Scientist: How does an antibody grip a site that combines a strand's polar backbone with greasy side chains on a neighbouring helix and loop? The target is a DUF2922 domain-containing protein from Allisonella histaminiformans.

Its sequence is: MAETKKLKMVFSTDANTHLNLTIPNPKEGLTLAGAREAATSMIPVLMTSKGAKAAALDRAVLVTTTEEELQ

The starting Fv, numbered sequentially along each chain, is: VH: QVQLVQSGPEVKKPGASVKVSCKASGYFFLVSSTSWVRQAPGQGLEWLGWIRINSGKTNYAQKFQGRVTMTTDTSTSTASMELRSLRSDDTAVYYCARSLDFTIFEDDPRSIVLSLPWGQGTLVTVSS VL: DIQMTQSPVSLSASVGDRVTITCRASQSISKSLNWYQQKPGRAPKLLIYYASLPVTGGPSRFSGRGSETEFSLTISSLQPEDFATYYCQQTKKKPPTFGQGTKLEIK

This is the structural model for those sequences.
């Protein structure tokens, strides 16, 4: 059974919009506190195509996808 | 504040090995890779490889296959790079950098890979 | 490997000048191109990512443009602190290769 994980994060921007992103293969056991700290370190490189800059992390979701080969 | 602090300078003889360490602060290590880049005196930047923190999966530049080993220790937030069978043309400053790989979802998804921050560099001198 | 060719290799300019540095990829890399600034004795510093996006908090006089194979970095009005070496880096395919650098010197 194959399993993959992605971290989805939603940021509020300085234009009162949202910026959605995913990060592949997050660390096992990632907590909300850890995700917030990692997100803060990423803010300088988070900008929408219209120039809005990320300001704060609104939510973080760990998405697990499982694939099972039928037999 | 996220910082990478590298081990001190090294002087080695040809044929020896060197191990350079790179310690991360904060939760920097949780969602990223560590890249290693070197710069010989007066020369440009040369990518050696990277290691994905969570899986330990490595990807080495072909030039360094067989001579380089990259490792991580998540308990100490430290990445290490070992270069073996040193030659004089391995004399360089060796940098570690946090590499981020993420996709921003807008009308069209944007896949972004970049390195920020970088360590201060470690001079490795290989001489007879 | 994707080869990145920068031009010019070196450039002399005066404070206040507008400067453009170019970077050409040997195959299409879409917009997967970063620009780094490096001062002597210092680590590289990311200025522009994804061809045109500035790092937050960086100086606004730096702008990037381009896609596919042709890219440029423009400094609209040189300041004394801008005399450095500039590198492009593609990140579309492994290995993520750098250009050979453009050294910007005071005239």
């Amino acid at each position: 059974m194959a399993e993959t994980k992605k971290l989805k994060m939603v940021f509020s921007t300085d234009a009162n919009t949202h910026l959605n992103l995913t990060i592949p293969n997050p660390k096992e056991g990632l907590t909300l506190a850890g995700a917030r700290e990692a997100a803060t370190s990423m803010i300088p490189v988070l900008m929408t195509s219209k120039g809005a800059k990320a300001a704060a992390l609104d939510r973080a979701v760990l998405v697990t996808t499982t694939e099972e080969e039928l037999q | 504040q996220v910082q990478l602090v590298q081990s001190g300078p090294e002087v080695k003889k040809p044929g020896a090995s060197v191990k350079v360490s790179c310690k991360a602060s904060g939760y920097f290590f949780l969602v990223s890779s560590t890249s290693w880049v070197r710069q010989a005196p007066g020369q440009g930047l040369e990518w050696l490889g990277w290691i994905r923190i969570n899986s330990g999966k490595t990807n080495y530049a072909q030039k360094f296959q067989g001579r380089v080993t990259m490792t991580t220790d998540t308990s100490t937030s430290t990445a290490s790079m070992e270069l073996r069978s040193l030659r004089s043309d391995d004399t360089a400053v060796y940098y570690c950098a946090r590499s981020l790989d993420f996709t921003i979802f807008e009308d069209d998804p944007r896949s972004i890979v970049l390195s920020l921050p970088w360590g201060q560099g470690t001079l490795v001198t290989v001489s007879s | 490997d994707i080869q990145m060719t920068q031009s010019p290799v070196s450039l002399s300019a005066s404070v206040g000048d507008r400067v453009t540095i170019t970077c050409r990829a040997s195959q299409s890399i879409s917009k997967s191109l970063n620009w780094y600034q490096q001062k002597p004795g210092r680590a590289p510093k990311l200025l522009i990512y994804y061809a045109s996006l500035p790092v937050t908090g960086g100086p606004s006089r730096f702008s990037g443009r381009g896609s596919e194979t042709e890219f440029s970095l423009t400094i609209s009005s040189l300041q004394p602190e801008d005399f450095a070496t500039y590198y492009c880096q593609q990140t579309k395919k492994k290995p993520p290769t750098f250009g050979q650098g453009t050294k910007l010197e005071i005239k």

Colleague: Every structure and outcome here is a computed prediction, untested by experiment. The VH CDR3 loop pairs its backbone with target N20 and T22, and sets hydrophobic side chains against target L19, M42 and V45. VL meets the target loop from P44 to M47. This design is our first baseline, and only an improvement replaces it.

Scientist: The first trial combines VH T103->A and VL Y49->F. The threonine pairs backbones with target T22, and the tyrosine rests on target V45 and hydrogen-bonds to its backbone. What happens?

Colleague: The variant is predicted to bind much more weakly, and no reliable pose emerges. Both substitutions remove a hydroxyl, which may matter, but their effects cannot be separated.

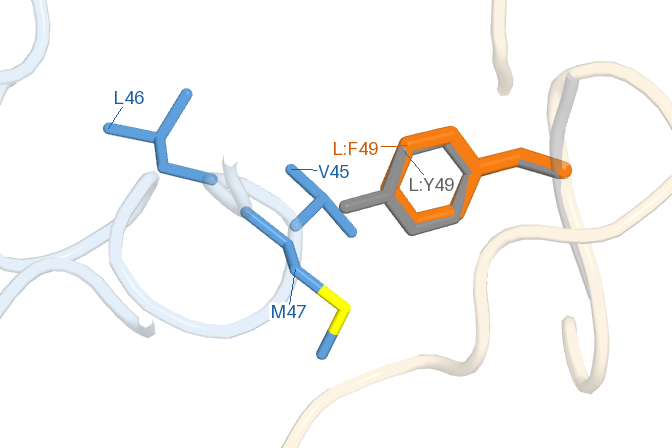
VL Y49->F is overlaid on the earlier pose near target V45, L46 and M47, with the old side chain gray, the new one orange and target residues blue. Throughout, dashed lines are the polar contacts of just the one model drawn; the text follows the consensus of the predictions, so the two can differ.

Scientist: What about VH L114->A with VL V55->L? Both original residues touch target V45, and the valine also touches P44.

Colleague: The predicted effect is strongly negative. Alanine makes no lasting contact, and the new leucine keeps only target V45. This hydrophobic patch probably depends on side-chain size and shape.

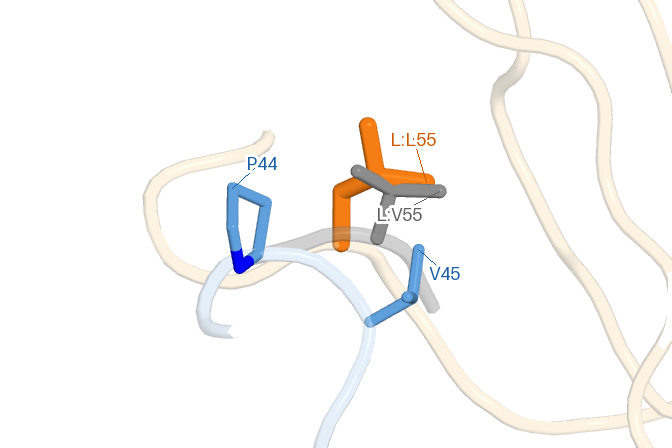
VL V55->L is shown with target P44 and V45.

Scientist: Next come VH S55->T and VL L53->M. The serine has no stable contact, and the leucine only grazes target M47.

Colleague: This design is predicted to bind more tightly and becomes the baseline. The threonine makes no stable contact either, while the methionine settles against target M47. Its flexible reach may explain the gain, though neither substitution is tested alone.

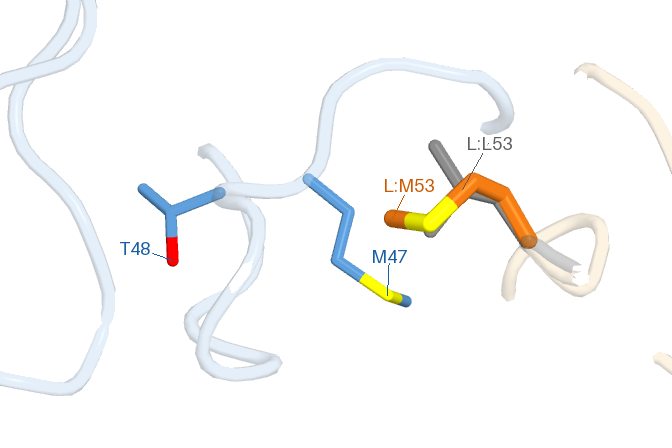
VL L53->M is shown with target M47 and T48.

Scientist: And VH T103->L with VH R110->S? The threonine pairs with target T22, and the arginine hydrogen-bonds to the backbone of target M47.

Colleague: That pair is predicted to bind far more weakly. The complex is too uncertain to read contacts from. Losing a strand-favoring threonine might unsettle the backbone pairing, as it might with alanine earlier.

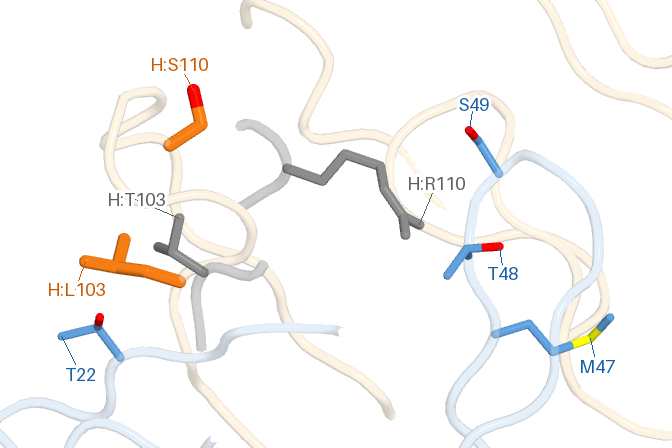
VH T103->L and R110->S are shown with target T22, M47, T48 and S49.

Scientist: Take VH N54->Q with VL M53->D. The asparagine bonds to the backbone of target N25 and touches K27, while the methionine lies against target M47.

Colleague: The predicted effect is about neutral, so the baseline stays. Glutamine trades the hydrogen bond for contact with target P26 and keeps K27, while aspartate only brushes target M47. Either both positions are tolerant or the changes cancel.

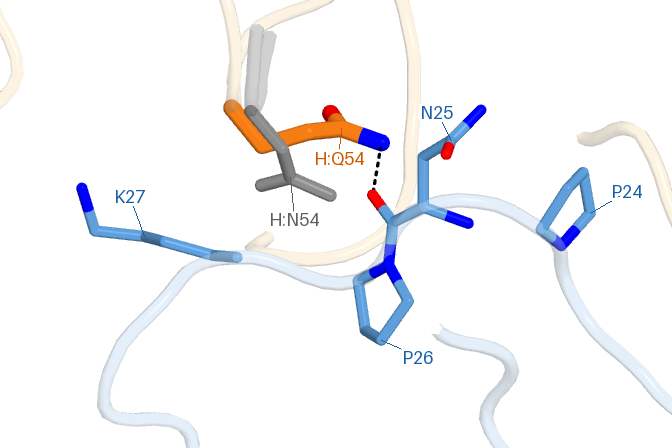
VH N54->Q is shown with target P24, N25, P26 and K27.

Scientist: How do VH F105->D and VH R110->H fare? The phenylalanine pairs backbones with target N20 and leans on T22, and the arginine bonds to target M47.

Colleague: The predicted effect is large and negative, with no dependable pose. Replacing an aromatic ring with a small charged group beside the strand could be costly, but the histidine may contribute.

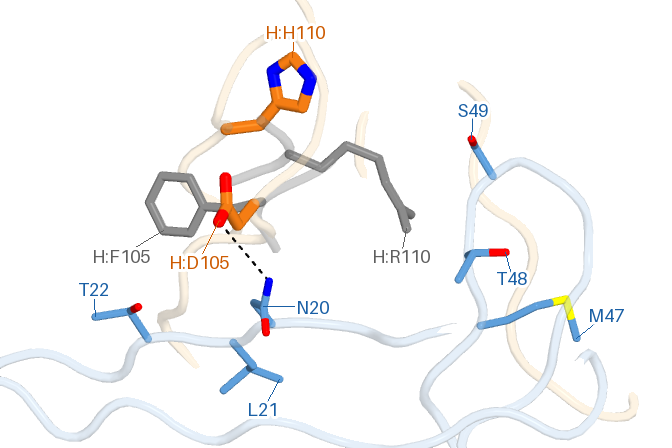
VH F105->D and R110->H are shown with target N20 to T22 and M47 to S49.

Scientist: Now VH S111->H and VL M53->R. The serine has no lasting contact, and the methionine sits on target M47.

Colleague: The predicted effect is positive, and both enter the baseline. Histidine finds no steady partner, but arginine bonds to the backbone of target M47 and touches S49. VL Y49 gains bonds to the backbone of target L46 and M47, while VH R110 loses its own. Better hydrogen bonding along this loop plausibly explains the pair's gain.

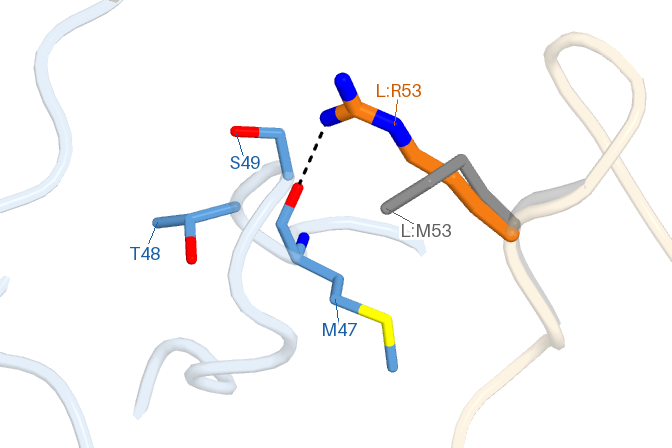
VL M53->R is shown with target M47, T48 and S49.

Scientist: What of VH F105->E with VL V55->R? The phenylalanine lies along target N20 and T22, and the valine against target P44 and V45.

Colleague: This variant is predicted to bind much more weakly. Glutamate keeps the backbone pairing, touches target N20 and hydrogen-bonds to T22, but arginine scarcely meets the valine's partners. Either new charge may be a poor replacement for nonpolar contact.

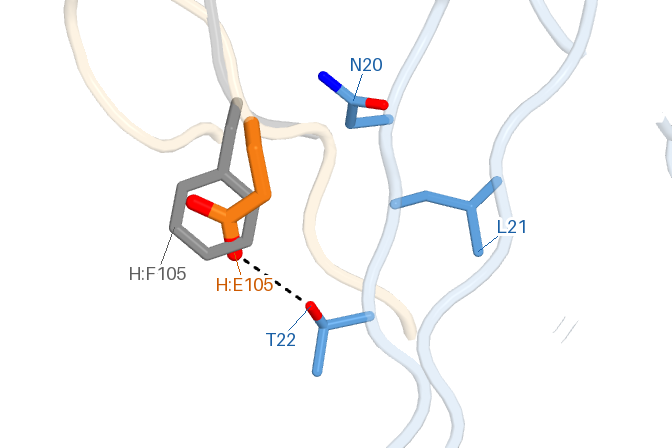
VH F105->E is shown with target N20, L21 and T22.

Scientist: Suppose that valine substitution, VL V55->R, comes with VH D101->N, where the aspartate just brushes target I23 and P24.

Colleague: The predicted effect is strongly negative. No trustworthy pose remains, so contacts cannot explain it, although the arginine is shared with the previous trial.

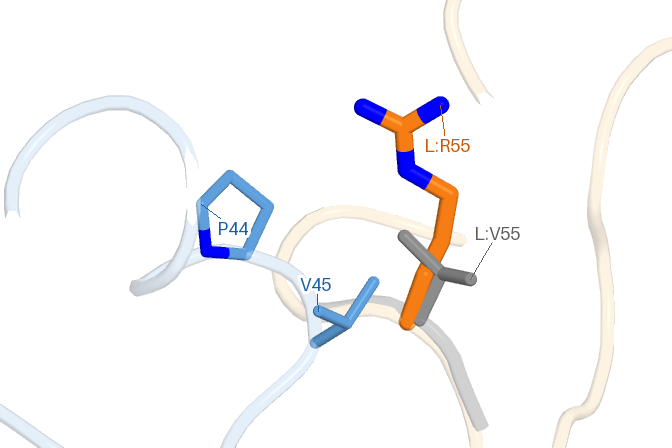
VL V55->R is shown with target P44 and V45.

Scientist: And VL V55->R with VH L30->A? That leucine pairs backbones with target K27 and touches target K27 and L30.

Colleague: The design is predicted to bind far more weakly. Alanine keeps its hold on target K27 but loses target L30, and VH Y27 loses its helix contacts. Arginine again only skims target P44 and V45. Lost packing in either region could be responsible.

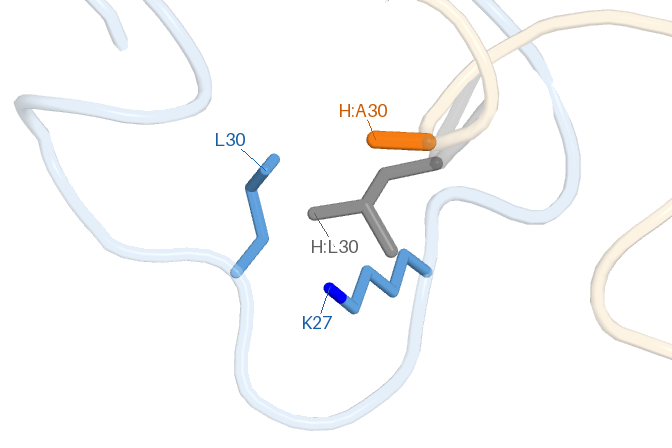
VH L30->A is shown with target K27 and L30.

Scientist: Another trial pairs the same VH L30->A with VH R52->N, whose arginine lightly touches target P24 and N25.

Colleague: This one is predicted to bind more tightly, and both substitutions join the baseline. Alanine retains target K27, asparagine grazes target N25, and VH F105 gains contact with target L21. Those contacts don't clearly explain the gain, but the outcome suggests that VL V55->R is the previous trial's main liability.

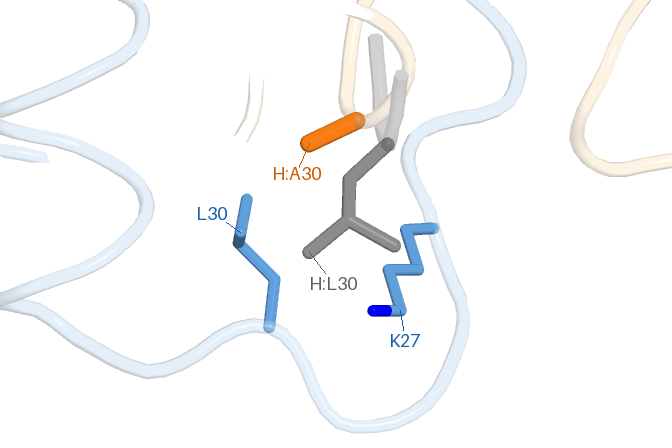
VH L30->A is shown beside target K27 and L30.

Scientist: Consider VH F105->Y and VL Y49->P. The phenylalanine now covers target N20 to T22, and the VL tyrosine bonds to the backbone of target V45, L46 and M47.

Colleague: The predicted effect is negative. The new tyrosine keeps the backbone pairing but rests only on target T22. Proline has no stable contact, and VH R98 loses its bond to the backbone of target S41. Proline cannot donate hydrogen bonds, which is a likely cost.

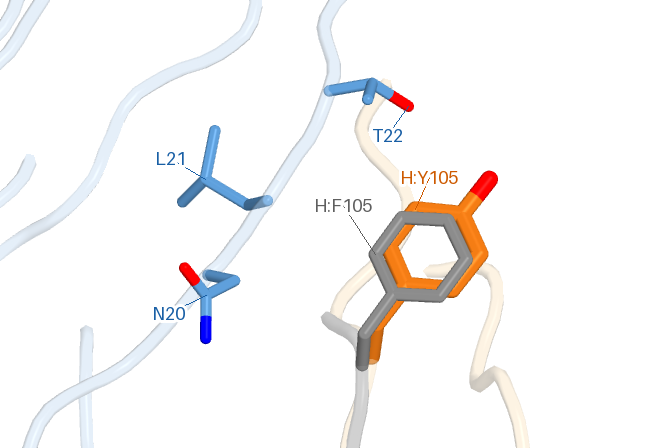
VH F105->Y is shown with target N20, L21 and T22.

Scientist: What if VH F105->E, on that same strand, accompanies VH F29->G? VH F29 has no regular target contact.

Colleague: The pair is predicted to bind more weakly. Glycine brushes target K27 and A38. Glutamate keeps the pairing, touches target N20 and L21, and bonds to T22. With so much retained, the cause is unclear, though stripping water from a carboxylate or loosening a loop with glycine could hurt.

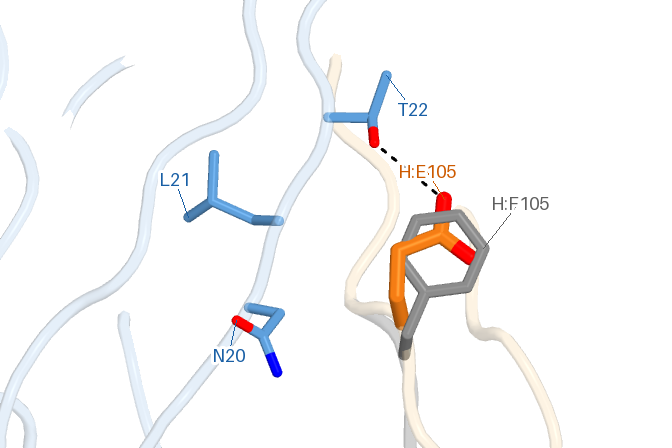
VH F105->E is shown beside target N20, L21 and T22.

Scientist: And VH F105->E with VL K92->N, where the lysine has no steady target partner?

Colleague: Here the predicted effect is strongly negative. Glutamate keeps only the backbone pairing with target N20, and VL Y49 loses its bonds to target L46 and M47. I infer that backbone pairing cannot replace the ring's packing, though the VL substitution could act indirectly.

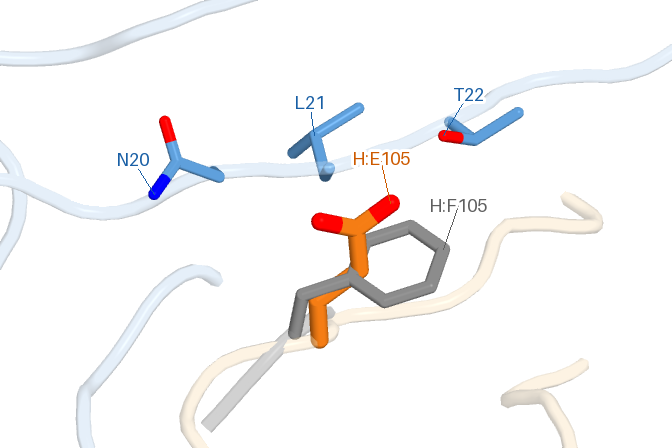
VH F105->E is drawn with target N20, L21 and T22.

Scientist: How about VH D101->Y and VH L114->E? The aspartate grazes target I23 and P24, and the leucine rests on target V45.

Colleague: This variant is predicted to bind much more weakly and has no credible pose. A charge beside hydrophobic target V45 is a plausible cause, as is crowding by the tyrosine.

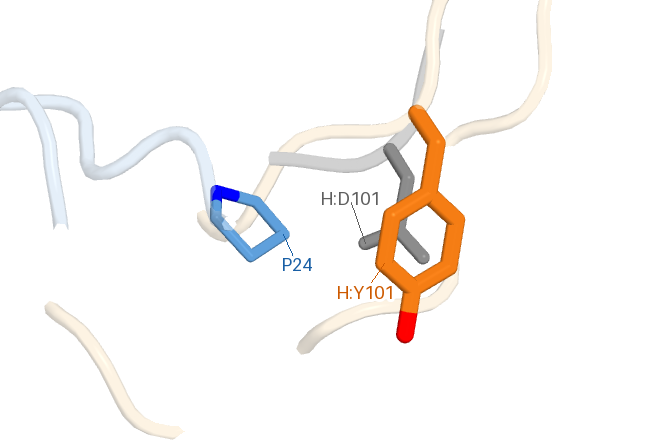
VH D101->Y is shown with target P24.

Scientist: Then there is VH I53->T with VL V55->R. The isoleucine makes no lasting contact, while the valine touches target P44 and V45.

Colleague: The predicted effect is negative. Threonine finds no stable partner, and arginine hardly engages either target residue. Every pairing with this arginine loses ground, suggesting that a long, charged side chain fits the patch poorly.

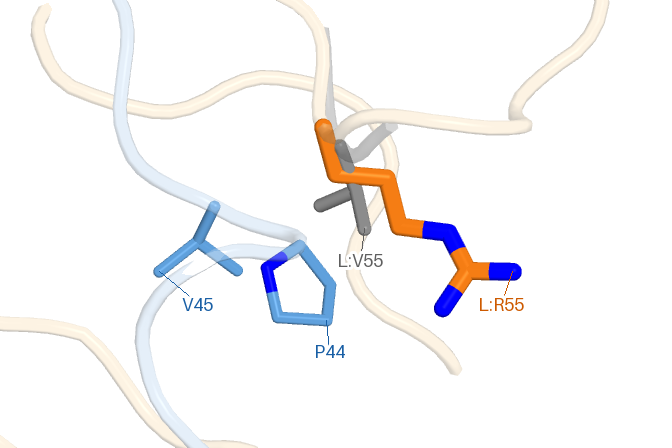
VL V55->R is shown beside target P44 and V45.

Scientist: What happens with VH F102->Q and VL R53->M? The phenylalanine lies against target M42 and L46, and the arginine bonds to target M47 and touches S49.

Colleague: The design is predicted to bind far more weakly. Glutamine only skims the hydrophobic surface. Methionine rests on target M47 and VH R110 regains its bond there, but VL Y49 loses its bonds to target L46 and M47. Both lost aromatic packing and lost loop bonds probably matter.

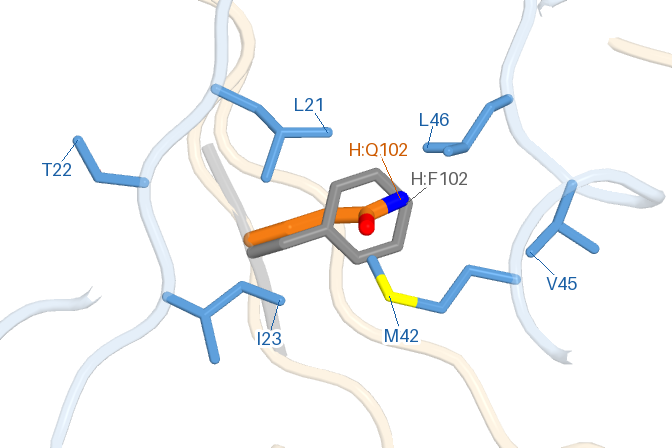
VH F102->Q is shown with target L21, T22, I23, M42, V45 and L46.

Scientist: Which design comes out best overall?

Colleague: The one carrying VH L30->A, R52->N, S55->T and S111->H, plus VL L53->R, reached through methionine. It is predicted to bind much more tightly than the start, with a confidently modelled interface.

Its sequences are: VH: QVQLVQSGPEVKKPGASVKVSCKASGYFFAVSSTSWVRQAPGQGLEWLGWININTGKTNYAQKFQGRVTMTTDTSTSTASMELRSLRSDDTAVYYCARSLDFTIFEDDPRHIVLSLPWGQGTLVTVSS VL: DIQMTQSPVSLSASVGDRVTITCRASQSISKSLNWYQQKPGRAPKLLIYYASRPVTGGPSRFSGRGSETEFSLTISSLQPEDFATYYCQQTKKKPPTFGQGTKLEIK

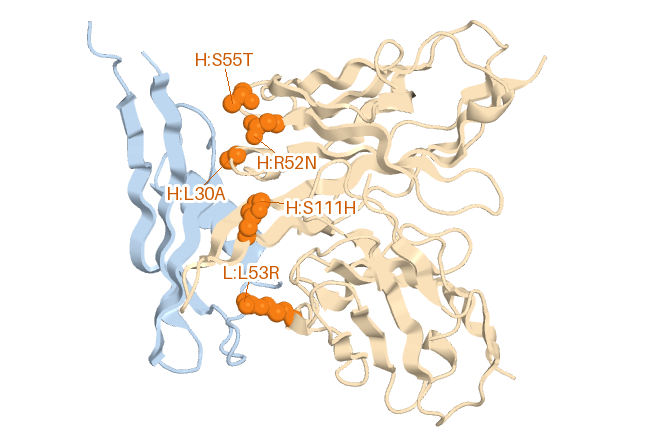
The final complex shows the target in pale blue and the binder in pale orange, with side chains that differ from the start as orange spheres.

Scientist: So what does this target want from a binder?

Colleague: The predictions favor backbone pairing supported by hydrophobic packing. VH T103 and F105 pair with the target strand, with threonine and phenylalanine the preferred side chains. Aromatic VH F102 covers target M42 and L46, while aliphatic VH L114 and compact VL V55 meet target V45. The backbone of target V45 to M47 suits hydrogen-bond donors, namely tyrosine at VL 49 and arginine at VL 53. Alanine suffices at VH 30, where the bond to target K27 comes from the backbone.

Because substitutions come in pairs, these individual preferences remain inferences. The predictions argue against acidic residues at VH 105 or 114, arginine at VL 55, and giving up the ring at VH 102 or the tyrosine at VL 49. They favor charge where it reaches a hydrogen-bond partner without sacrificing important nonpolar packing.